Scientist: The target is the bacterial UPF0235 protein GGD90_000738: MAEWLDAVAGGCLLTLHIQPGAKKSEVVGVHGDALKIRLAAPPVDGRANEALIAFLATRLGLPKSALTLKSGQSSRRKRIEVSGAPADAESRLLGG

The starting antibody Fv, with heavy (HC) and light (LC) chains each numbered sequentially, is: VH: QVQLQESGPGLVKPSETLSLTCTVSGGSFSRASLTWIRQPPGKGLEWIGYILRSEYTNYNPSLKSRVTISVDTSKSQFSLKLSSVTAADTAVYYCATYEFRGLSPYSLIVVWGHGTTVTVSS VL: DIQMTQSPSSVSASVGDRVTITCRASQGIYIYLAWYQQKPGKAPKLLIYAASTLQSGVPSRFSGSGSGTDFTLTISSLQPEDFATYYCQQLFKTPYTFGQGTKVEIK

Backbone model:
């Protein structure tokens, strides 16, 4: 599994590097031990965090309620717990 | 053949900090959830929390204000500190590793330590 | 938090009996459920995970079933070494809570 994805009970933990203020939301690629994501959201923590959860939920085919921000509320480095992550979550996030 | 062994003082005075270490042998941490669980005398099991080798922690909300779990990968050890203990913290403390080798619930590998008794008494 | 409720709290049974223990989750946990056996003075031993997958080395008289909120551990023909306390644990959402336990005793 990728360095930015840890399998835990119930799903996985994602380690992310977030760049808000983009024109569209997209996965950029591996950035150290994180997955870099550009977000089409203003650089305001609450709005960026909501946009991130919505983007990931869509890519994973899950409801937003399956995703929980666990750390990095005001940081570019964020950890998100995914409940019920699909077996192909890694490939869905990278480009599938 | 991963093996876990708890160590630390068996007697702790009220209001002090309980401190335990789990030593992992026969393998590496890998990407397991490095877990602490306790069992008061004659009672059930209580999940305390885990740490990942990346130092990400997740704690039981009932204990979160008093718990710190840490990891030292160079020594193959992880530890529990529980502050401000009372008689209610008297228990057998277990370390455990929960490892999923994929996103399938069928990939689970669980290893438990032997348990160490901690008594909180004057 | 997801509460796990086991029933019965204890059962008295004879060697050869079929024993059934239930575990109910306060909300859906899909199949993220484990069963453990614990003997006095010993750490819990994993019997079943993913609700119905038998751990390697565990005798086939143990079986698990269920999904969602209702789960069952069955011992098809109780043996002398099976007198112990049994726990369920949900592994879906932290805190990964245990049931209160079911003690299986000699009748």
């Amino acid at each position: 599994m990728a360095e930015w994805l840890d399998a835990v009970a119930g799903g996985c933990l994602l380690t992310l590097h977030i760049q808000p203020g983009a024109k569209k939301s997209e996965v950029v690629g591996v950035h150290g031990d994180a997955l870099k994501i550009r977000l089409a959201a203003p650089p305001v923590d609450g709005r960026a965090n909501e946009a991130l959860i919505a983007f990931l939920a869509t890519r994973l085919g899950l409801p937003k309620s399956a995703l929980t921000l666990k750390s990095g509320q005001s940081s570019r480095r964020k950890r998100i717990e995914v409940s019920g992550a699909p077996a192909d979550a890694e490939s869905r996030l990278l480009g599938g | 053949q991963v093996q876990l062994q708890e160590s630390g003082p068996g007697l702790v005075k009220p209001s002090e900090t309980l401190s335990l270490t789990c030593t992992v042998s026969g393998g590496s941490f890998s990407r397991a959830s490095l877990t602490w669980i306790r069992q008061p005398p004659g009672k059930g099991l209580e999940w305390i929390g885990y740490i990942l080798r990346s130092e990400y922690t997740n704690y039981n909300p009932s204990l979160k204000s008093r718990v710190t779990i840490s990891v030292d990968t160079s020594k193959s050890q992880f530890s529990l500190k529980l502050s401000s203990v009372t008689a209610a913290d008297t228990a057998v403390y277990y370390c455990a590793t929960y490892e999923f080798r994929g996103l399938s619930p069928y990939s689970l590998i669980v290893v438990w330590g032997h348990g160490t008794t901690v008594t909180v008494s004057s | 938090d997801i509460q796990m409720t086991q029933s019965p709290s204890s059962v008295s049974a004879s060697v050869g009996d079929r024993v059934t223990i239930t575990c109910r989750a306060s909300q859906g946990i899909y199949i993220y459920l484990a069963w453990y056996q614990q003997k006095p003075g010993k750490a819990p031993k994993l019997l079943i995970y993913a609700a119905s997958t038998l751990q390697s080395g565990v005798p086939s008289r143990f079986s698990g079933s269920g999904s969602g909120t209702d789960f069952t551990l069955t011992i098809s023909s109780l043996q002398p070494e099976d007198f112990a306390t049994y726990y369920c644990q949900q592994l879906f959402k932290t805190p990964y809570t245990f049931g209160q336990g079911t003690k299986v005793e000699i009748k």

Colleague: Every structure and binding outcome here is predicted, not measured.

Scientist: I only have budget for variants that improve binding. Does tyrosine in place of HC Leu52 qualify?

Colleague: It doesn't; predicted binding drops sharply. The leucine rests against target Asp6, whereas tyrosine leaves the complex without a reliable pose. The ring may be too bulky, but there are no trustworthy new contacts to confirm that. The starting design remains our template.

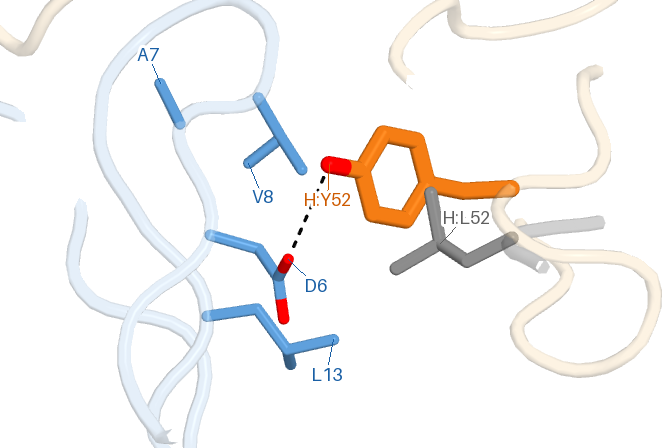
Tyrosine in place of HC Leu52, with the old side chain gray, the new one orange, and target Asp6, Ala7, Val8 and Leu13 blue. Only one of the repeated predictions is pictured each time, with dashes for its possible hydrogen bonds; the description keeps to bonds found in a majority of the models.

Scientist: Good or bad for binding: phenylalanine in place of HC Tyr50?

Colleague: Bad, by the prediction. Tyrosine grazes target Val8 and Glu81, while phenylalanine reaches only Val8, and HC Leu103 loses target Ala89. The missing hydroxyl may have suited the polar surroundings of Glu81.

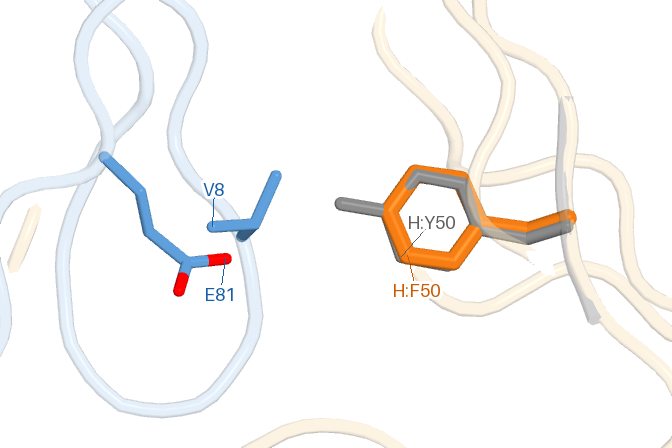
Phenylalanine in place of HC Tyr50, with target Val8 and Glu81.

Scientist: True or false: relative to the template, aspartate in place of HC Asn58 would favor binding.

Colleague: True as modelled, and this becomes the template. Asparagine only brushes target Lys70 and Glu81, but the negatively charged aspartate forms a salt bridge with Lys70. LC Thr94 gains a hydrogen bond to that lysine, LC Phe92 gains a backbone hydrogen bond to target Ser83, and HC Leu103 trades target Ala89 for Cys12. The benefit may come from this wider tightening as much as from the bridge.

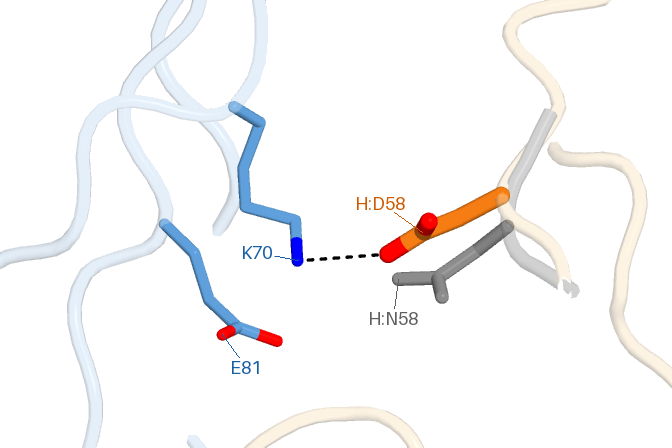
Aspartate in place of HC Asn58, with target Lys70 and Glu81.

Scientist: Does lysine in place of HC Glu99 qualify for my budget?

Colleague: It qualifies; predicted binding goes up, and the lysine joins the template. Neither residue keeps a steady hold on the target, so contacts don't explain the gain. Reversing the charge might affect the shape of CDR-H3 or the longer-range electrostatics.

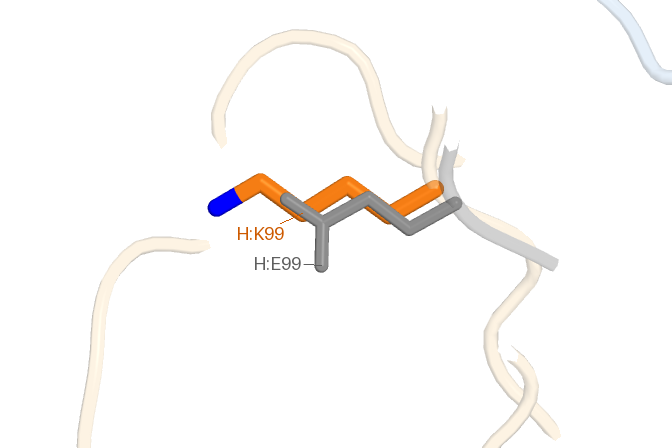
Lysine in place of HC Glu99, with no target residue near enough to draw.

Scientist: Good or bad: aspartate in place of HC Leu52, together with valine in place of HC Tyr56?

Colleague: Very bad for predicted binding. In the template, the leucine lies against target Asp6, Val8 and Leu13, and the tyrosine against target Leu13 and Arg79. With both changed, no dependable pose emerges. An acid beside Asp6 and the loss of hydrophobic cover could each hurt, but this step can't separate them.

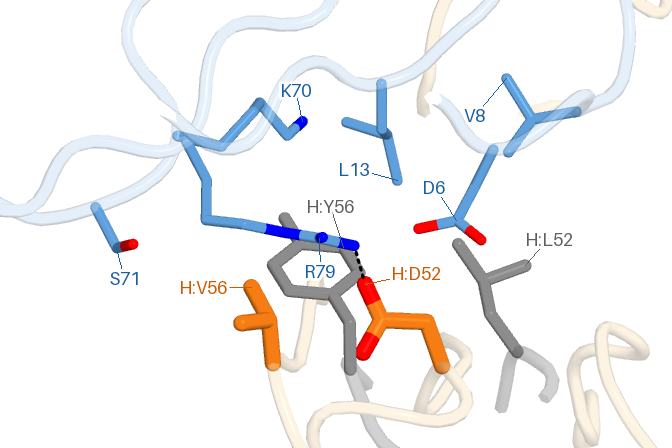
Aspartate in place of HC Leu52 and valine in place of HC Tyr56, with target residues including Asp6, Val8, Leu13 and Arg79.

Scientist: True or false: tyrosine in place of LC Lys93 would favor binding.

Colleague: False; it is expected to disfavor binding strongly. Lysine skims target Ser65, Thr68, Glu81 and Ser83. Tyrosine skims only Glu81 and Ser83, and HC Phe100 loses target Ala7. Such light contacts hardly explain so large a loss, though a positive charge near Glu81 may be useful.

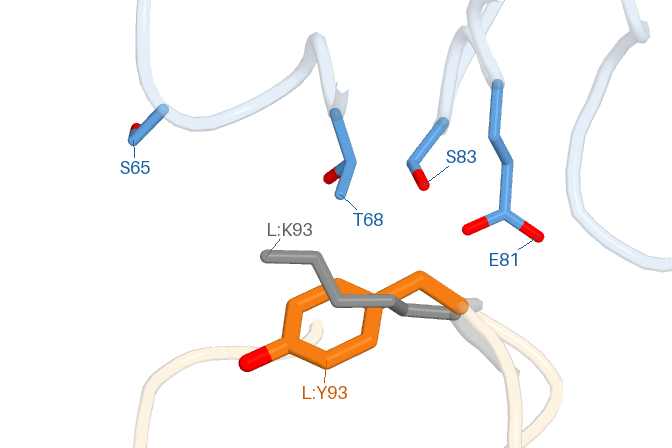
Tyrosine in place of LC Lys93, with target Ser65, Thr68, Glu81 and Ser83.

Scientist: Is asparagine in place of LC Tyr32, plus leucine in place of LC Lys93, worth my budget?

Colleague: It isn't; computed binding falls steeply. The tyrosine lies on target Gly10 and Gly84, while asparagine offers a hydrogen bond to the Gly84 backbone. Of the lysine's light contacts, leucine keeps only target Thr68. The binder shifts, HC Leu52 loses target Val8, and LC Thr94 loses its backbone hydrogen bond to target Glu81. Either mutation could be responsible.

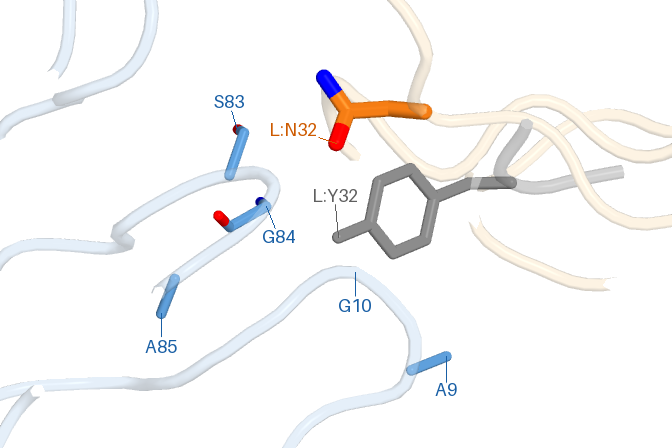
Asparagine in place of LC Tyr32, with target residues including Gly10 and Gly84.

Scientist: Good or bad: valine in place of HC Phe100, with alanine in place of HC Val110?

Colleague: Good in the prediction, and both enter the template. Phenylalanine spans target Ala7, Val8 and Ala9, whereas valine meets only Ala7, and HC Leu103 loses target Cys12. HC position 110 has no lasting target contact either way. Reduced contact doesn't explain an improvement. Smaller side chains may let CDR-H3 settle better, but neither mutation can take the credit alone.

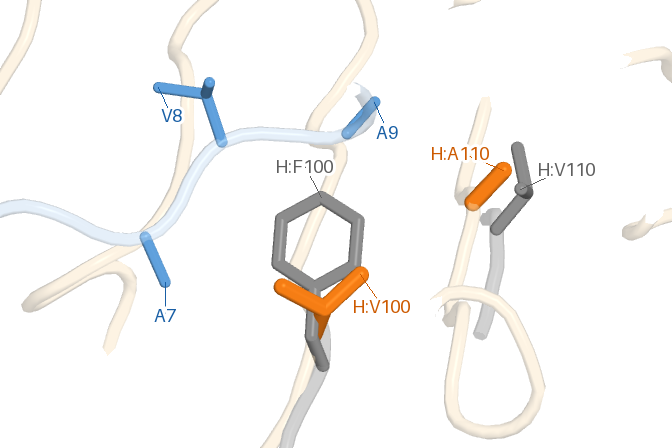
Valine in place of HC Phe100 and alanine in place of HC Val110, with target Ala7, Val8 and Ala9.

Scientist: True or false: tryptophan in place of HC Leu103 would improve on this template.

Colleague: False; modelled binding weakens. Leucine sits against target Met1 and Ala7. Tryptophan gives up Met1 and spreads over target Leu5, Ala7, Gly11, Cys12 and Ala87, while HC Leu52 loses target Leu13. The large ring may win local contact at the expense of the fit elsewhere.

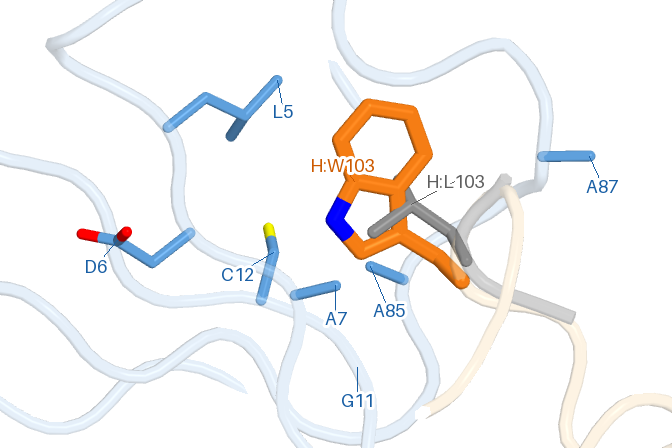
Tryptophan in place of HC Leu103, with target residues including Leu5, Ala7, Cys12 and Ala87.

Scientist: Does glutamate in place of HC Asp58 earn a place in the budget?

Colleague: It doesn't; predicted binding is flat, so aspartate stays. The longer acid keeps the salt bridge to target Lys70 and avoids aspartate's close approach to the like-charged target Glu81. LC Thr94 gains packing and a hydrogen bond with Glu81, but HC Tyr56 loses Lys70. These changes may cancel out.

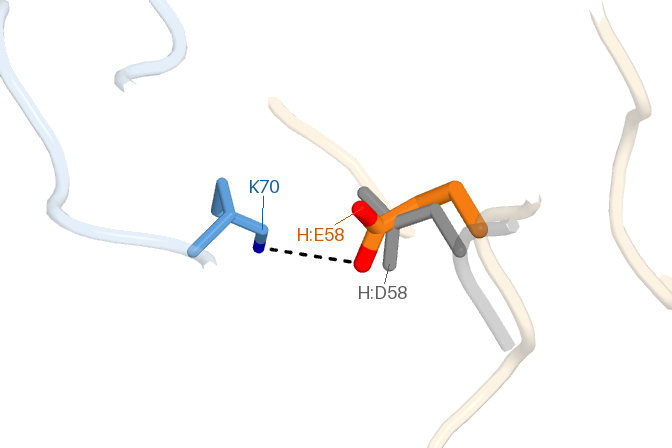
Glutamate in place of HC Asp58, with target Lys70.

Scientist: Good or bad: aspartate in place of LC Leu91, along with tyrosine in place of LC Phe92?

Colleague: Bad, as computed. Old and new residues make the same contacts: LC position 91 meets target Ala9 and bonds backbone to backbone with Gly10, and LC position 92 holds target Ser83. HC Leu103 trades target Met1 for Ala87, and LC Thr94 engages target Glu81 further. Nothing there clearly explains the loss. Burying a charge against Ala9 could be costly, but the aspartate isn't tested alone.

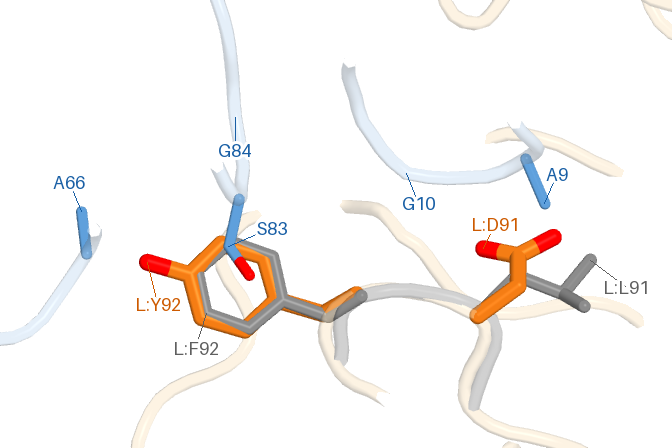
Aspartate in place of LC Leu91 and tyrosine in place of LC Phe92, with target residues including Ala9, Gly10 and Ser83.

Scientist: True or false: glycine in place of LC Tyr32, with leucine in place of LC Tyr96, would favor binding.

Colleague: False; predicted binding is far weaker. Glycine abandons target Gly10 and Gly84, and leucine only grazes target Ala9, where tyrosine sat firmly. The binder moves, bringing HC Arg31 onto target Ala2 and Glu3 while CDR-H2 loses contacts with target Asp6, Leu13 and Lys70. One or both rings probably help seat the antibody.

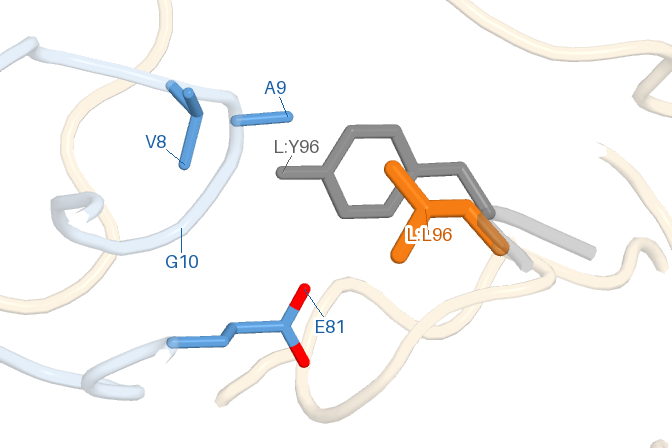
Leucine in place of LC Tyr96, with target Val8, Ala9, Gly10 and Glu81.

Scientist: Should I budget for serine in place of LC Leu91, combined with glycine in place of LC Thr94?

Colleague: No; expected binding goes far down. Leucine's packing on target Ala9 and backbone bond to Gly10 fade to glancing contacts, and glycine loses threonine's hydrogen bonds to target Lys70 and Glu81. In the altered pose, HC Arg31 reaches target Glu3 and takes over target Asp6 from HC Arg53, while HC Leu52 leaves target Val8 and Leu13. Trimming both side chains may leave CDR-L3 too loose.

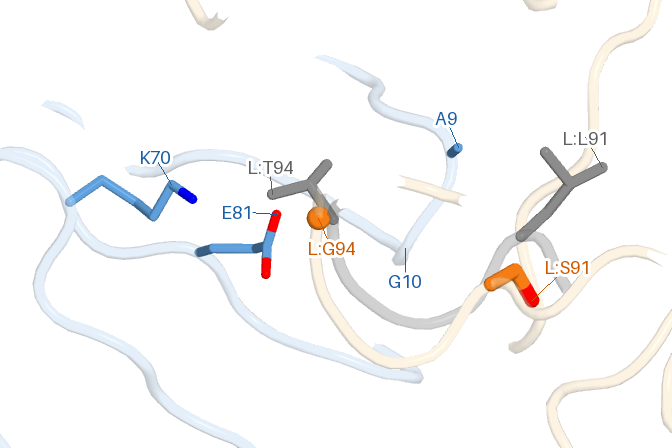
Serine in place of LC Leu91 and glycine in place of LC Thr94, with target Ala9, Gly10, Lys70 and Glu81.

Scientist: Good or bad: serine in place of LC Thr94, on its own?

Colleague: Very bad, the prediction says. Serine keeps the hydrogen bond to target Lys70 but loses the backbone bond to Glu81. HC Leu52 again leaves target Val8 and Leu13, and HC Arg53 loses target Asp6. Serine lacks only a methyl group, which suggests that threonine's branching holds the loop in a useful shape.

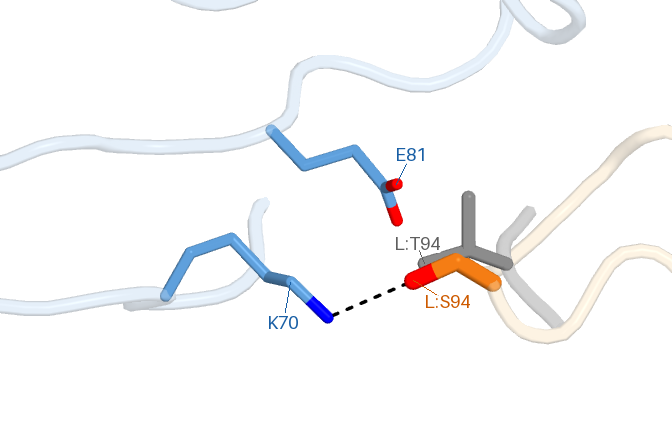
Serine in place of LC Thr94, with target Lys70 and Glu81.

Scientist: True or false: glutamate in place of HC Val100 would favor binding.

Colleague: False; it is modelled as much weaker. Valine rests on target Ala7, but glutamate finds no stable partner. The pose changes, with HC Arg31 engaging target Glu3 and Asp6 as CDR-H2 loses contacts with target Asp6, Val8 and Lys70. A charged group probably suits this nonpolar spot poorly.

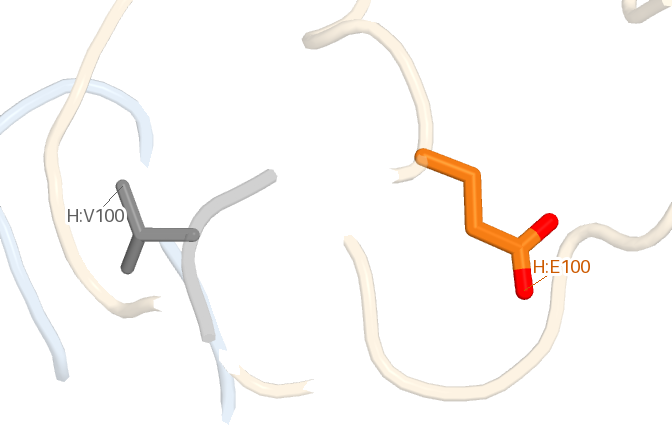
Glutamate in place of HC Val100, with the old binder laid onto the new pose and no target residue near enough to draw.

Scientist: Does leucine in place of HC Ser33, with lysine in place of HC Arg53, qualify for funding?

Colleague: It doesn't; computed binding is about level, so the template stands. Leucine presses on target Val8, which serine only brushed, but lysine loses arginine's salt bridge to target Asp6. HC Leu52 loses target Val8 and Leu13, while HC Leu103 gains target Ala87. The new packing may just offset the losses.

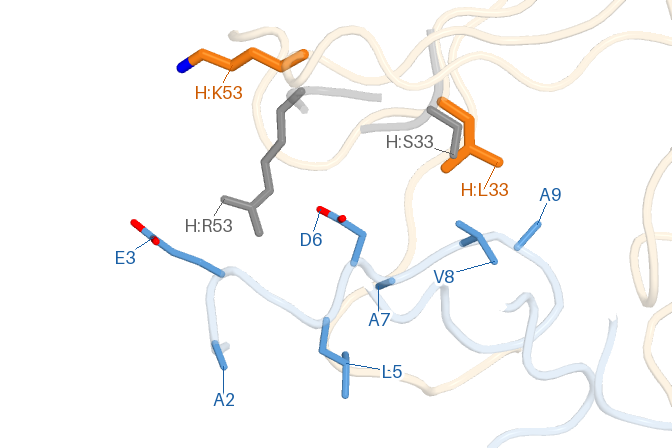
Leucine in place of HC Ser33 and lysine in place of HC Arg53, with target residues including Asp6 and Val8.

Scientist: Good or bad: proline in place of LC Tyr32?

Colleague: Very bad for modelled binding. Tyrosine covers target Gly10 and Gly84, whereas proline merely skims them and Ser83. HC Arg53 loses target Asp6, and HC Tyr56 loses target Lys70. Glycines expose backbone that a broad, flat ring can lie on, and proline, like asparagine and glycine, is probably too small to cover it.

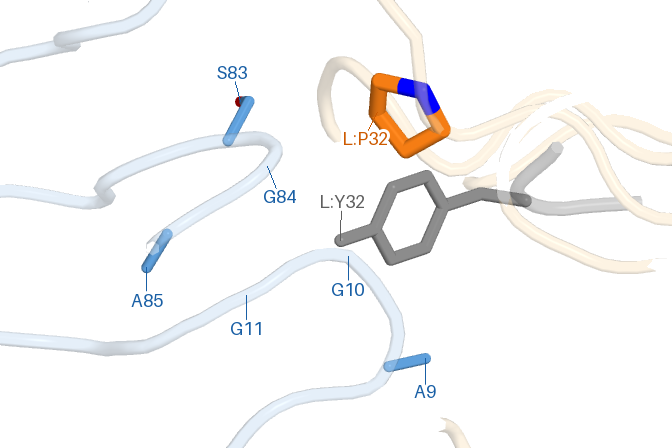
Proline in place of LC Tyr32, with target residues including Gly10, Ser83 and Gly84.

Scientist: True or false: leucine in place of HC Arg53, with serine in place of HC Asp58, would favor binding.

Colleague: False; predicted binding is essentially unaffected, and the template stays. The salt bridges to target Asp6 and Lys70 disappear, leaving leucine without a steady partner and serine just grazing Lys70. LC Thr94 gains packing and a hydrogen bond with target Glu81, which may compensate, and HC Leu103 trades target Met1 for Ala87. The bridges seem dispensable in this combination.

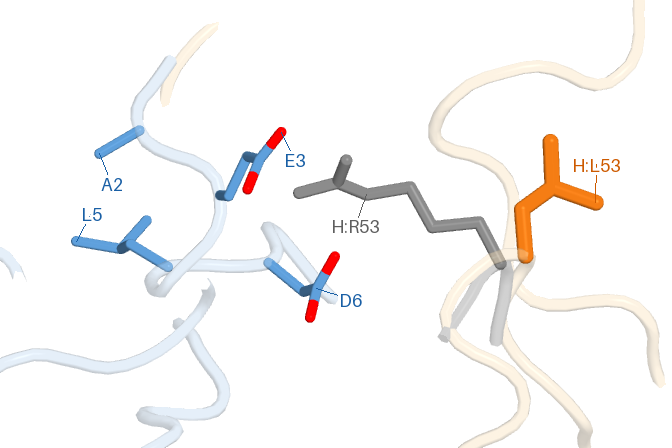
Leucine in place of HC Arg53, with target Ala2, Glu3, Leu5 and Asp6.

Scientist: Which design comes out best overall?

Colleague: The one with aspartate in place of HC Asn58, lysine in place of HC Glu99, valine in place of HC Phe100 and alanine in place of HC Val110. It has a confidently modelled interface and is predicted to bind far better than the start. Its sequence is: VH: QVQLQESGPGLVKPSETLSLTCTVSGGSFSRASLTWIRQPPGKGLEWIGYILRSEYTDYNPSLKSRVTISVDTSKSQFSLKLSSVTAADTAVYYCATYKVRGLSPYSLIAVWGHGTTVTVSS VL: DIQMTQSPSSVSASVGDRVTITCRASQGIYIYLAWYQQKPGKAPKLLIYAASTLQSGVPSRFSGSGSGTDFTLTISSLQPEDFATYYCQQLFKTPYTFGQGTKVEIK

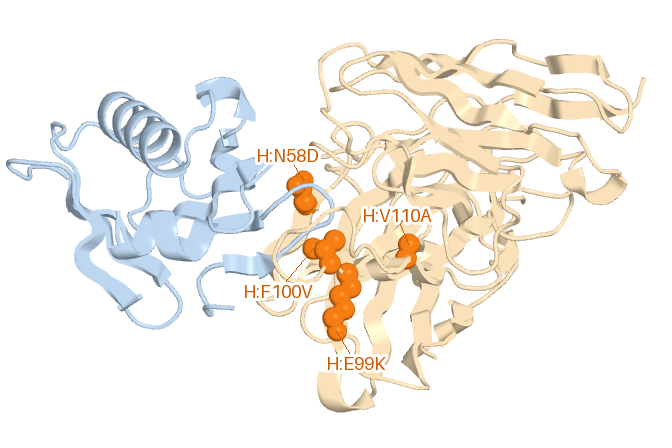
The whole final complex, with the target pale blue, the binder pale orange and the side chains that differ from the start as orange spheres.

Scientist: So what does this target want from a binder?

Colleague: The predictions favor well-fitted, mostly nonpolar cover around target Ala7 through Gly10 and Leu13. That means modest aliphatic side chains at HC Leu52, Val100 and Leu103 and LC Leu91, and aromatic rings at HC Tyr56, LC Tyr32 and LC Tyr96. The evidence for HC Tyr56, LC Leu91 and LC Tyr96 comes only from paired mutations.

Around target Lys70, Glu81 and Ser83, they favor the branched LC Thr94 and the positive LC Lys93, alongside the backbone hydrogen bond of LC Phe92. Either acid suits HC position 58, though its salt bridge appears replaceable, and lysine is preferred to glutamate at HC position 99 despite making no steady contact.

They disfavor bulky rings at HC positions 52 and 103, an acid at HC position 100, shrinking LC Tyr32, and even removing the hydroxyl of HC Tyr50 or the methyl of LC Thr94. Added contact alone is a poor guide to predicted binding, so judge each mutation by what happens across the whole interface.